Client: The target is the PTS lactose/cellobiose transporter subunit IIA from Enterococcus.

Target sequence: MSTEKIKALAFQISYVSDDASEEFRKGIESLRQKNLEKMIQHIKQGQEHLALARTLQTKLLQEDIDRLPYAINELHVVDNFCEASVLGRCGQYLLEVMEKQRMREVRRMKRRQRLEYRV

Starting nanobody, numbered sequentially along the chain: EVQLLESGGGLVQPGGSLRLSCAASGRTSSIRRTGWFRQAPGKGREFVATINSSGSRTYYGDSVKGRFTISRDNSKNTAYLQMNSLRAEDTAVYYCAANPPPVPSYEELEGGAYWGQGTQVTVSS

Predicted structure:
């Protein structure tokens, strides 16, 4: 792979990783608004961008390390990818916590409804 | 849906400056990134600059790095491109974009990009 193609790939990884991070932040921010549906959509979009970034990173890691240009460090490829990965794990965990809380609320409401009808 | 309106283009002498604005309206909460692209006659669209919605990250094309500065004001849903030390080769139609992908093949992952209609920048004596 040519040096110019390696630089383009590094830019794409950094760019898509940053897009994933922005979606994950918006998903986490939706928690403050208690909007589970928006949170789910933003987390899903973030995961799609992160999956693409991971695929592109795998292509980059197949290159000889001595041939990797300084531009990879200057573009913060590793930093952006790691940030997106951490935010994605945090976002997914928070989504799971919120879904558990919603399911407990639904079960409590259904138990209350059954008691009202048995009488 | 996002609507983008560019402004600030015009005629300027070499070495001069211009400031472009990109005002967003509609579902602006869906914007994660705003960018500027340009297209000169007979050429393909060229990446100029991009800024994420938090303002924490900026990227510049090699031909404009050090001369152009992208910024944003989230209270006005507006991104700005400050163009300094303008050269004849900067002559182009400048387009604002919301959620532009780094290459066109990624557009389907994001629900599509939104583009403004463009503003002409002409650098001539």
């Amino acid at each position: 792979m040519s040096t110019e193609k390696i630089k383009a790939l590094a830019f794409q990884i950094s760019y898509v990783s940053d897009d994933a991070s922005e979606e994950f932040r918006k998903g986490i921010e939706s928690l403050r608004q208690k909007n589970l549906e928006k949170m789910i959509q933003h987390i899903k979009q973030g995961q799609e961008h992160l999956a693409l970034a991971r695929t592109l990173q795998t292509k980059l890691l197949q290159e000889d390390i001595d041939r990797l240009p300084y531009a990879i460090n200057e573009l913060h490829v590793v930093d952006n990818f790691c940030e997106a990965s951490v935010l994605g794990r945090c976002g997914q965990y928070l989504l799971e916590v919120m879904e558990k809380q919603r399911m407990r609320e639904v079960r409590r409401m259904k138990r209350r409804q059954r008691l009202e009808y048995r009488v | 849906e996002v609507q983008l309106l560019e402004s600030g283009g015009g005629l300027v002498q070499p070495g001069g400056s211009l400031r472009l604005s990109c005002a967003a309206s509609g579902r602006t909460s869906s914007i994660r990134r705003t960018g500027w692209f340009r297209q000169a006659p007979g050429k393909g669209r060229e990446f100029v600059a991009t800024i994420n919605s938090s303002g924490s990250r900026t990227y510049y094309g090699d031909s404009v790095k050090g001369r152009f500065t992208i910024s944003r004001d989230n209270s006005k849903n507006t991104a700005y491109l400050q163009m300094n030390s303008l050269r004849a080769e900067d002559t182009a139609v400048y387009y604002c974009a919301a959620n532009p992908p780094p290459v066109p093949s990624y557009e389907e992952l994001e629900g599509g990009a939104y583009w403004g209609q463009g503003t002409q920048v002409t650098v001539s004596s």

Consultant: All structures and outcomes here come from computation, not from measurement.

Client: What does Y106F do in the binder's CDR3?

Consultant: It is expected to enhance affinity. Tyr106 hydrogen-bonds to target Gln12 and rests against Val16 and Leu52. Phenylalanine gives up the hydrogen bond but touches all three and adds target Leu56, while binder Val103 gains contact with Gln12. This largely nonpolar patch seems to suit a ring without the hydroxyl. The variant becomes the reference, the design that new substitutions are made on and compared with.

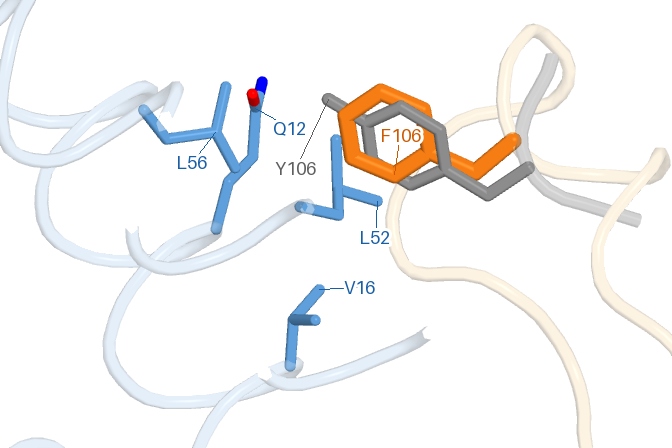
Y106F beside target Gln12, Val16, Leu52 and Leu56, with the old side chain gray, the new one orange and target residues blue. Throughout, dashed lines are the polar contacts of just the one model drawn; the text follows the consensus of the predictions, so the two can differ.

Client: How about T50Y in CDR2?

Consultant: The calculation strongly disfavors it. Thr50 lies against target Tyr15, and with tyrosine there the binder cannot be placed reliably. The larger ring probably lacks room.

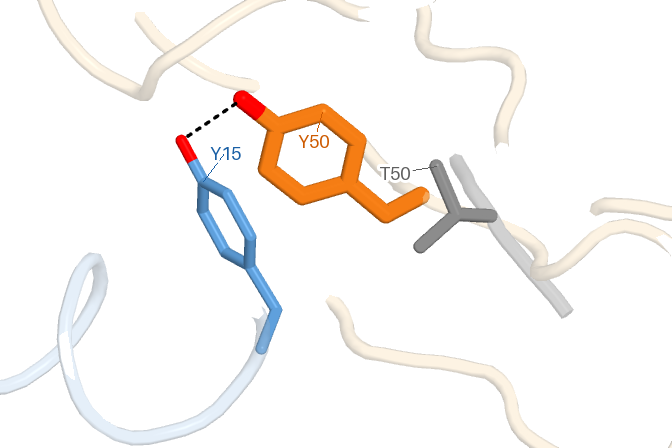
T50Y next to target Tyr15.

Client: And S29T in CDR1?

Consultant: Predicted affinity is essentially unchanged, so Ser29 stays. Either residue hydrogen-bonds to target Lys26 through its backbone, which may be why an extra methyl group matters little.

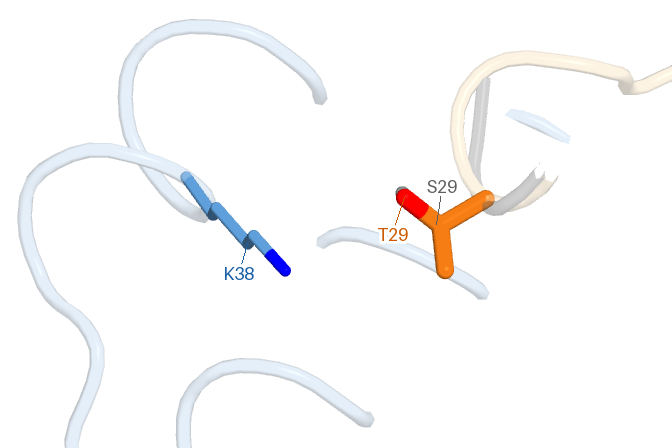
S29T shown with target Lys38.

Client: What happens with R32S in the same loop?

Consultant: It is expected to reduce affinity sharply. Arg32 forms salt bridges with target Asp19 and Glu23 and a hydrogen bond with His49, whereas serine makes no lasting contact. The binder shifts, gaining a contact with target Phe11 but losing hydrogen bonds to Lys26 and Ser14. The long, positive side chain appears to anchor CDR1 on this acidic stretch of helix.

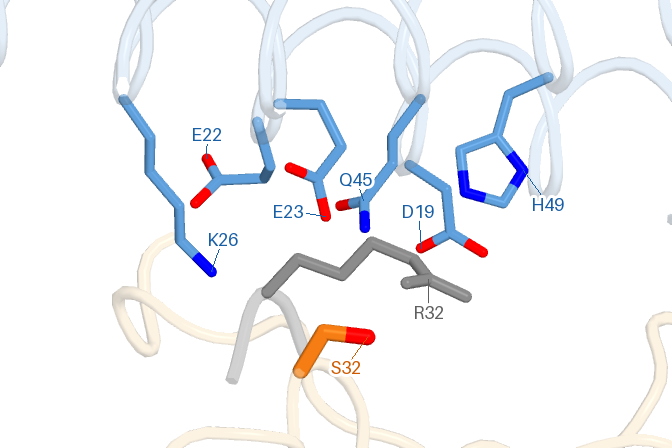
R32S among target residues including Asp19, Glu23 and His49.

Client: What about S53I in CDR2?

Consultant: This is heavily disfavored by the calculation. Ser53 hydrogen-bonds to target Glu22 through both backbone and side chain. Isoleucine only grazes that glutamate, and binder Ser54 loses its backbone bond to it too. A small hydroxyl likely suits the carboxylate far better than a branched hydrocarbon does.

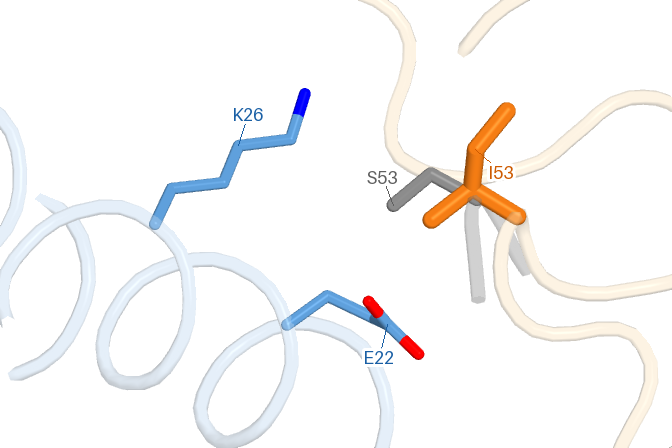
S53I near target Glu22 and Lys26.

Client: And I31P+S53Y?

Consultant: A large reduction in affinity is expected. In the reference, the Ile31 backbone bonds to target Lys26 and Ser53 to target Glu22; the variant has no dependable binding arrangement. Proline may distort CDR1 and tyrosine may crowd Glu22, but their effects cannot be separated.

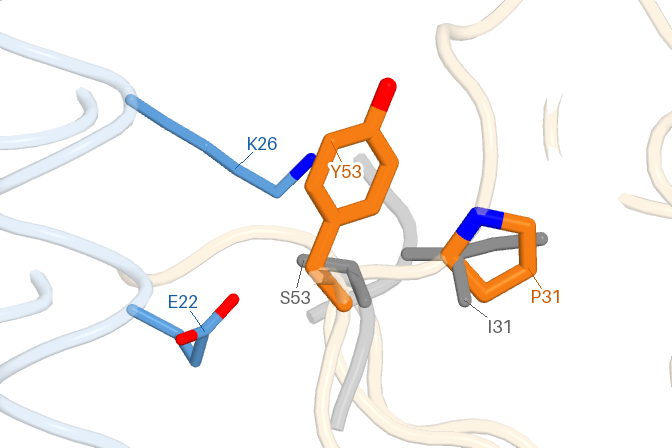
I31P+S53Y laid onto the earlier design's pose, with target Glu22 and Lys26.

Client: How does P102T fare in CDR3?

Consultant: The calculation disfavors it by a wide margin. Pro102 nestles against target Gln12, Tyr15 and Val16, while threonine leaves the complex poorly defined. Proline plausibly supplies both a compact nonpolar surface and a constraint on the loop's shape.

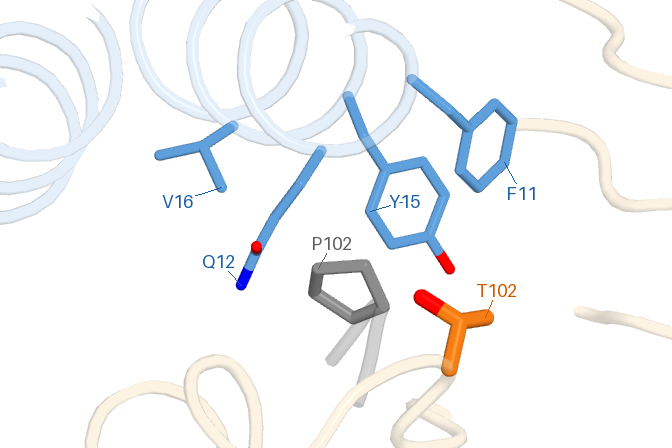
P102T with target Phe11, Gln12, Tyr15 and Val16.

Client: And P102N at that position?

Consultant: It too is expected to reduce affinity greatly. No trustworthy arrangement replaces the one with proline against the target helix. Asparagine is polar and more flexible, which fits the same reading.

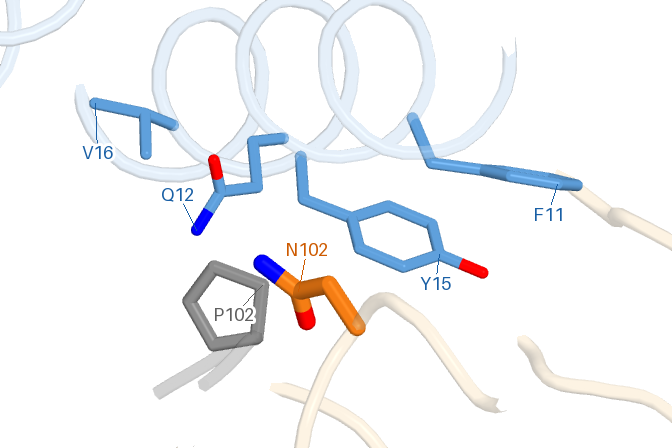
P102N with target Phe11, Gln12, Tyr15 and Val16.

Client: What comes of V103I+G111S, both in CDR3?

Consultant: The pair is strongly disfavored by the calculation. Val103 sits against target Gln12, which isoleucine only brushes, and serine loses the faint contact of Gly111 with target Gln45. Binder Pro102 also parts from target Val16. The loop may be distorted, but these modest changes do not explain so large a drop or single out either substitution.

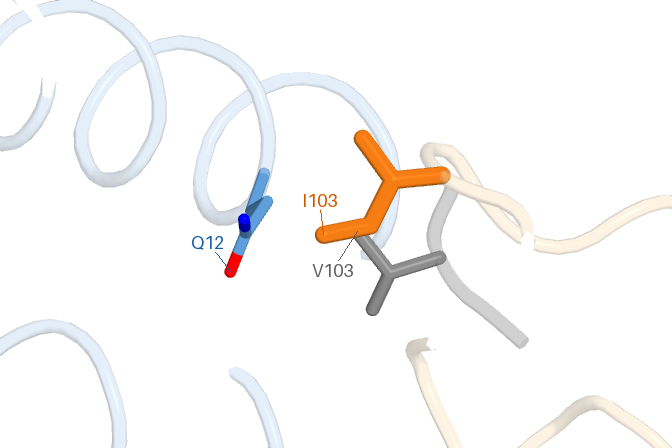
V103I beside target Gln12.

Client: What about R32Q+F106Y?

Consultant: Expected affinity falls steeply, and the binder's placement becomes uncertain. Glutamine lacks the charge behind the salt bridges from Arg32 to target Asp19 and Glu23, while Tyr106 returns a hydroxyl to the patch around target Leu52. Earlier variants suggest that both could hurt, though their shares are unknown.

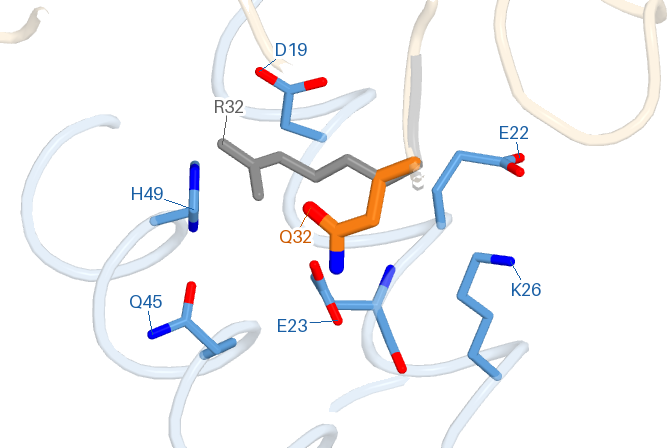
R32Q laid onto the earlier design's pose, near target Asp19, Glu23 and His49.

Client: How does R57Y do in CDR2?

Consultant: It is markedly disfavored by the calculation. Arg57 forms salt bridges with target Asp18 and Glu83 and hydrogen-bonds to Asn80. Tyrosine yields no convincing complex, presumably because a neutral ring cannot replace a positive charge between two carboxylates.

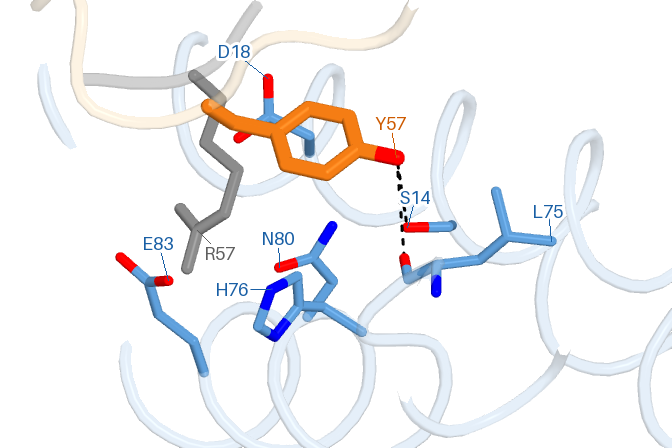
R57Y among target residues including Asp18, Asp18's neighbor Ser14, Asn80 and Glu83.

Client: And P102E+G111A?

Consultant: Together they are expected to reduce affinity severely. The reference has Pro102 against target Gln12, Tyr15 and Val16, and Gly111 just reaching target Gln45, but this variant cannot be positioned with confidence. Losing proline could be enough, judging by its other replacements; alanine's own effect is unknown.

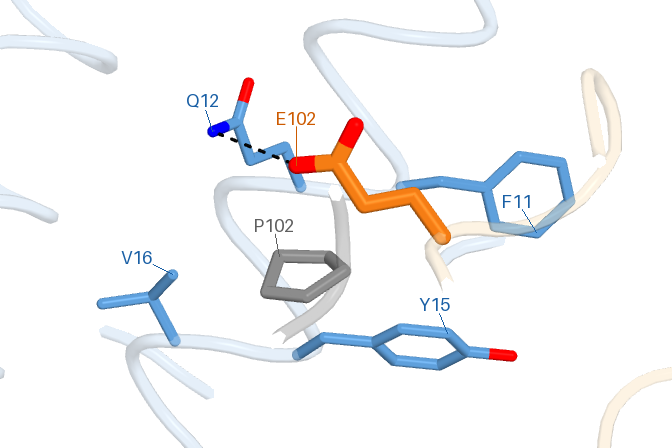
P102E with target Phe11, Gln12, Tyr15 and Val16.

Client: What does P100L do, also in CDR3?

Consultant: The calculation strongly disfavors it. The Pro100 backbone hydrogen-bonds to target Tyr15, and with leucine no reliable binding mode emerges. Leucine could in principle make the same bond, so the cause may be its bulk or a change in loop shape.

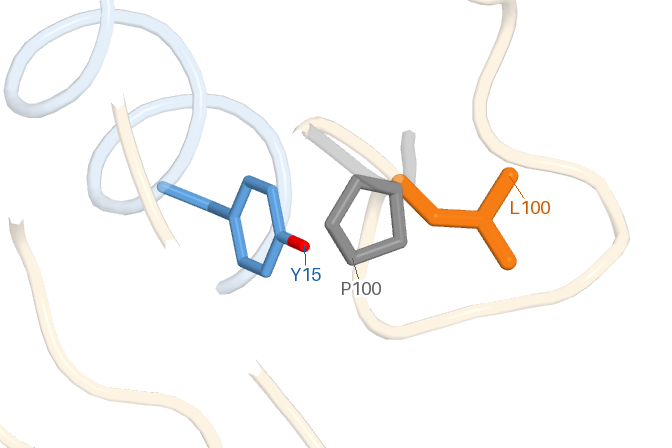
P100L laid onto the earlier design's pose, beside target Tyr15.

Client: How about R57K+E110Y?

Consultant: This variant is favored by the calculation and becomes the reference, with Y106F retained. Lys57 keeps arginine's salt bridges to target Asp18 and Glu83 and its hydrogen bond to Asn80, supporting the idea that charge matters there.

In the previous reference, CDR3's Glu110 pairs with target Lys44 and touches Gln45, but lies near the like-charged Glu48. Tyr110 instead rests against target Val16, Asp19 and His49, and hydrogen-bonds to Asp19. Binder Tyr59 loses its bond to target Ser14. New packing and relief of repulsion could explain the gain, but neither substitution is assessed alone, so the credit belongs to the pair.

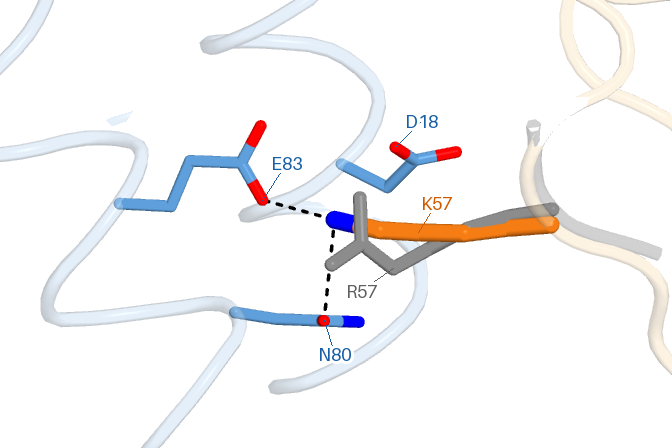
R57K with target Asp18, Asn80 and Glu83.

Client: What about E107S in CDR3?

Consultant: The calculation is about neutral, and the reference stands. Neither glutamate nor serine holds a contact with the target here, which probably explains the tolerance.

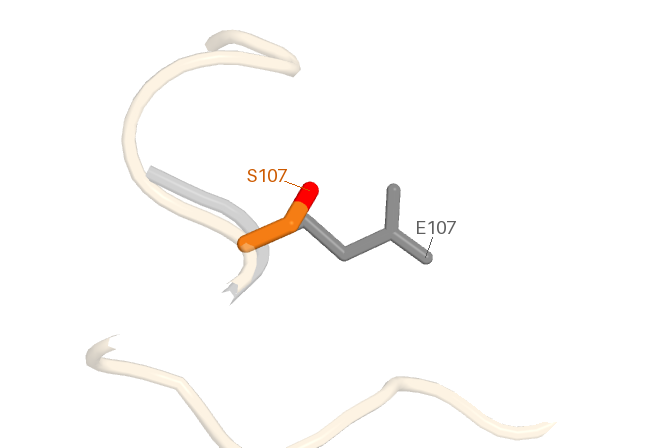
E107S, with no target residue close enough to draw.

Client: And V103T+E108S?

Consultant: Little change in affinity is expected, so neither is kept. Threonine touches target Gln12 more lightly than valine, and binder position 108 has no steady partner either way. Binder Tyr110 gains contact with target Leu52 as binder Leu109 loses it, while binder Thr50 and Phe106 part from target Tyr15 and Val16, respectively. These shifts apparently cost little overall.

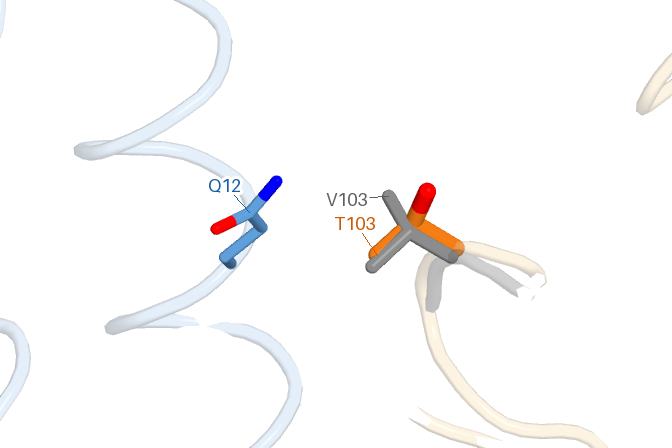
V103T beside target Gln12.

Client: How does V103T+S105N compare?

Consultant: It comes out roughly level in the calculation and is not carried forward. Thr103 again only skims target Gln12, and neither serine nor asparagine at 105 engages the target steadily. Binder Tyr59 regains its bond to target Ser14, while Phe106 loses contact with target Val16.

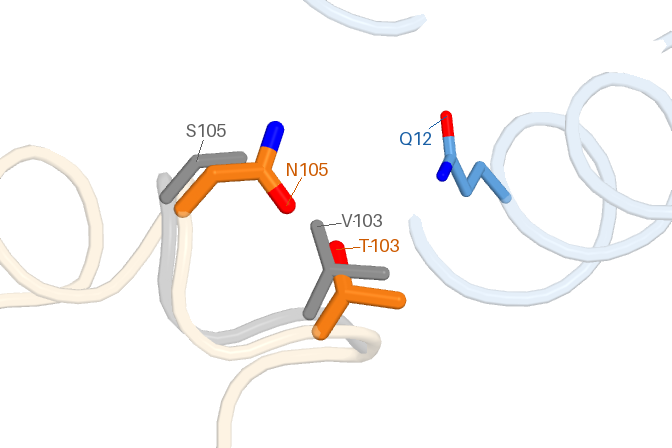
V103T+S105N with target Gln12.

Client: Which design is best overall?

Consultant: The one carrying Y106F+R57K+E110Y. The calculation strongly favors it over the start, although confidence in its predicted interface is only moderate.

Final sequence: EVQLLESGGGLVQPGGSLRLSCAASGRTSSIRRTGWFRQAPGKGREFVATINSSGSKTYYGDSVKGRFTISRDNSKNTAYLQMNSLRAEDTAVYYCAANPPPVPSFEELYGGAYWGQGTQVTVSS

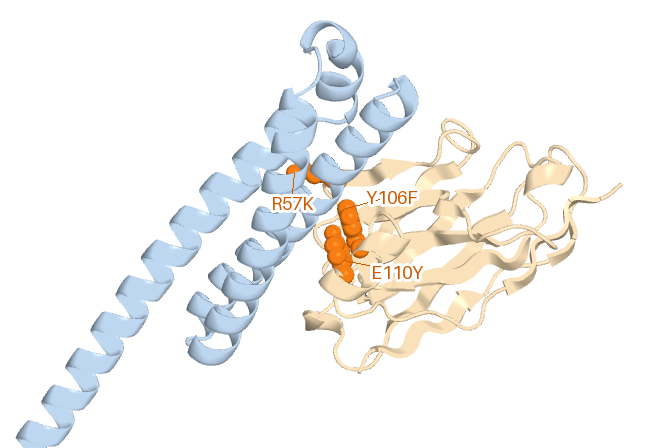
The whole final complex, with the target pale blue, the binder pale orange and the side chains of Y106F+R57K+E110Y as orange spheres.

Client: So what does this target want from a binder?

Consultant: The predictions favor positive charges and small polar groups facing its acidic residues. That means binder Arg32 at target Asp19 and Glu23, lysine or arginine at binder position 57 between target Asp18 and Glu83, and binder Ser53 at target Glu22. Binder Arg33, Asn52 and Ser54 join this network, though no variant probes them.

Around target Tyr15, Val16 and Leu52, the predictions favor a close fit from the binder: a small Thr50, prolines at 100 and 102, and phenylalanine over tyrosine at 106. Tyr110 is favored in combination with Lys57. Binder positions 29, 105, 107 and 108 tolerate the polar substitutions tried, as 103 does threonine.

The changes to avoid, on these predictions, are removing the positive charge at 32 or 57, adding bulk at 50 or 53, replacing Pro100 or Pro102, and the combination V103I+G111S.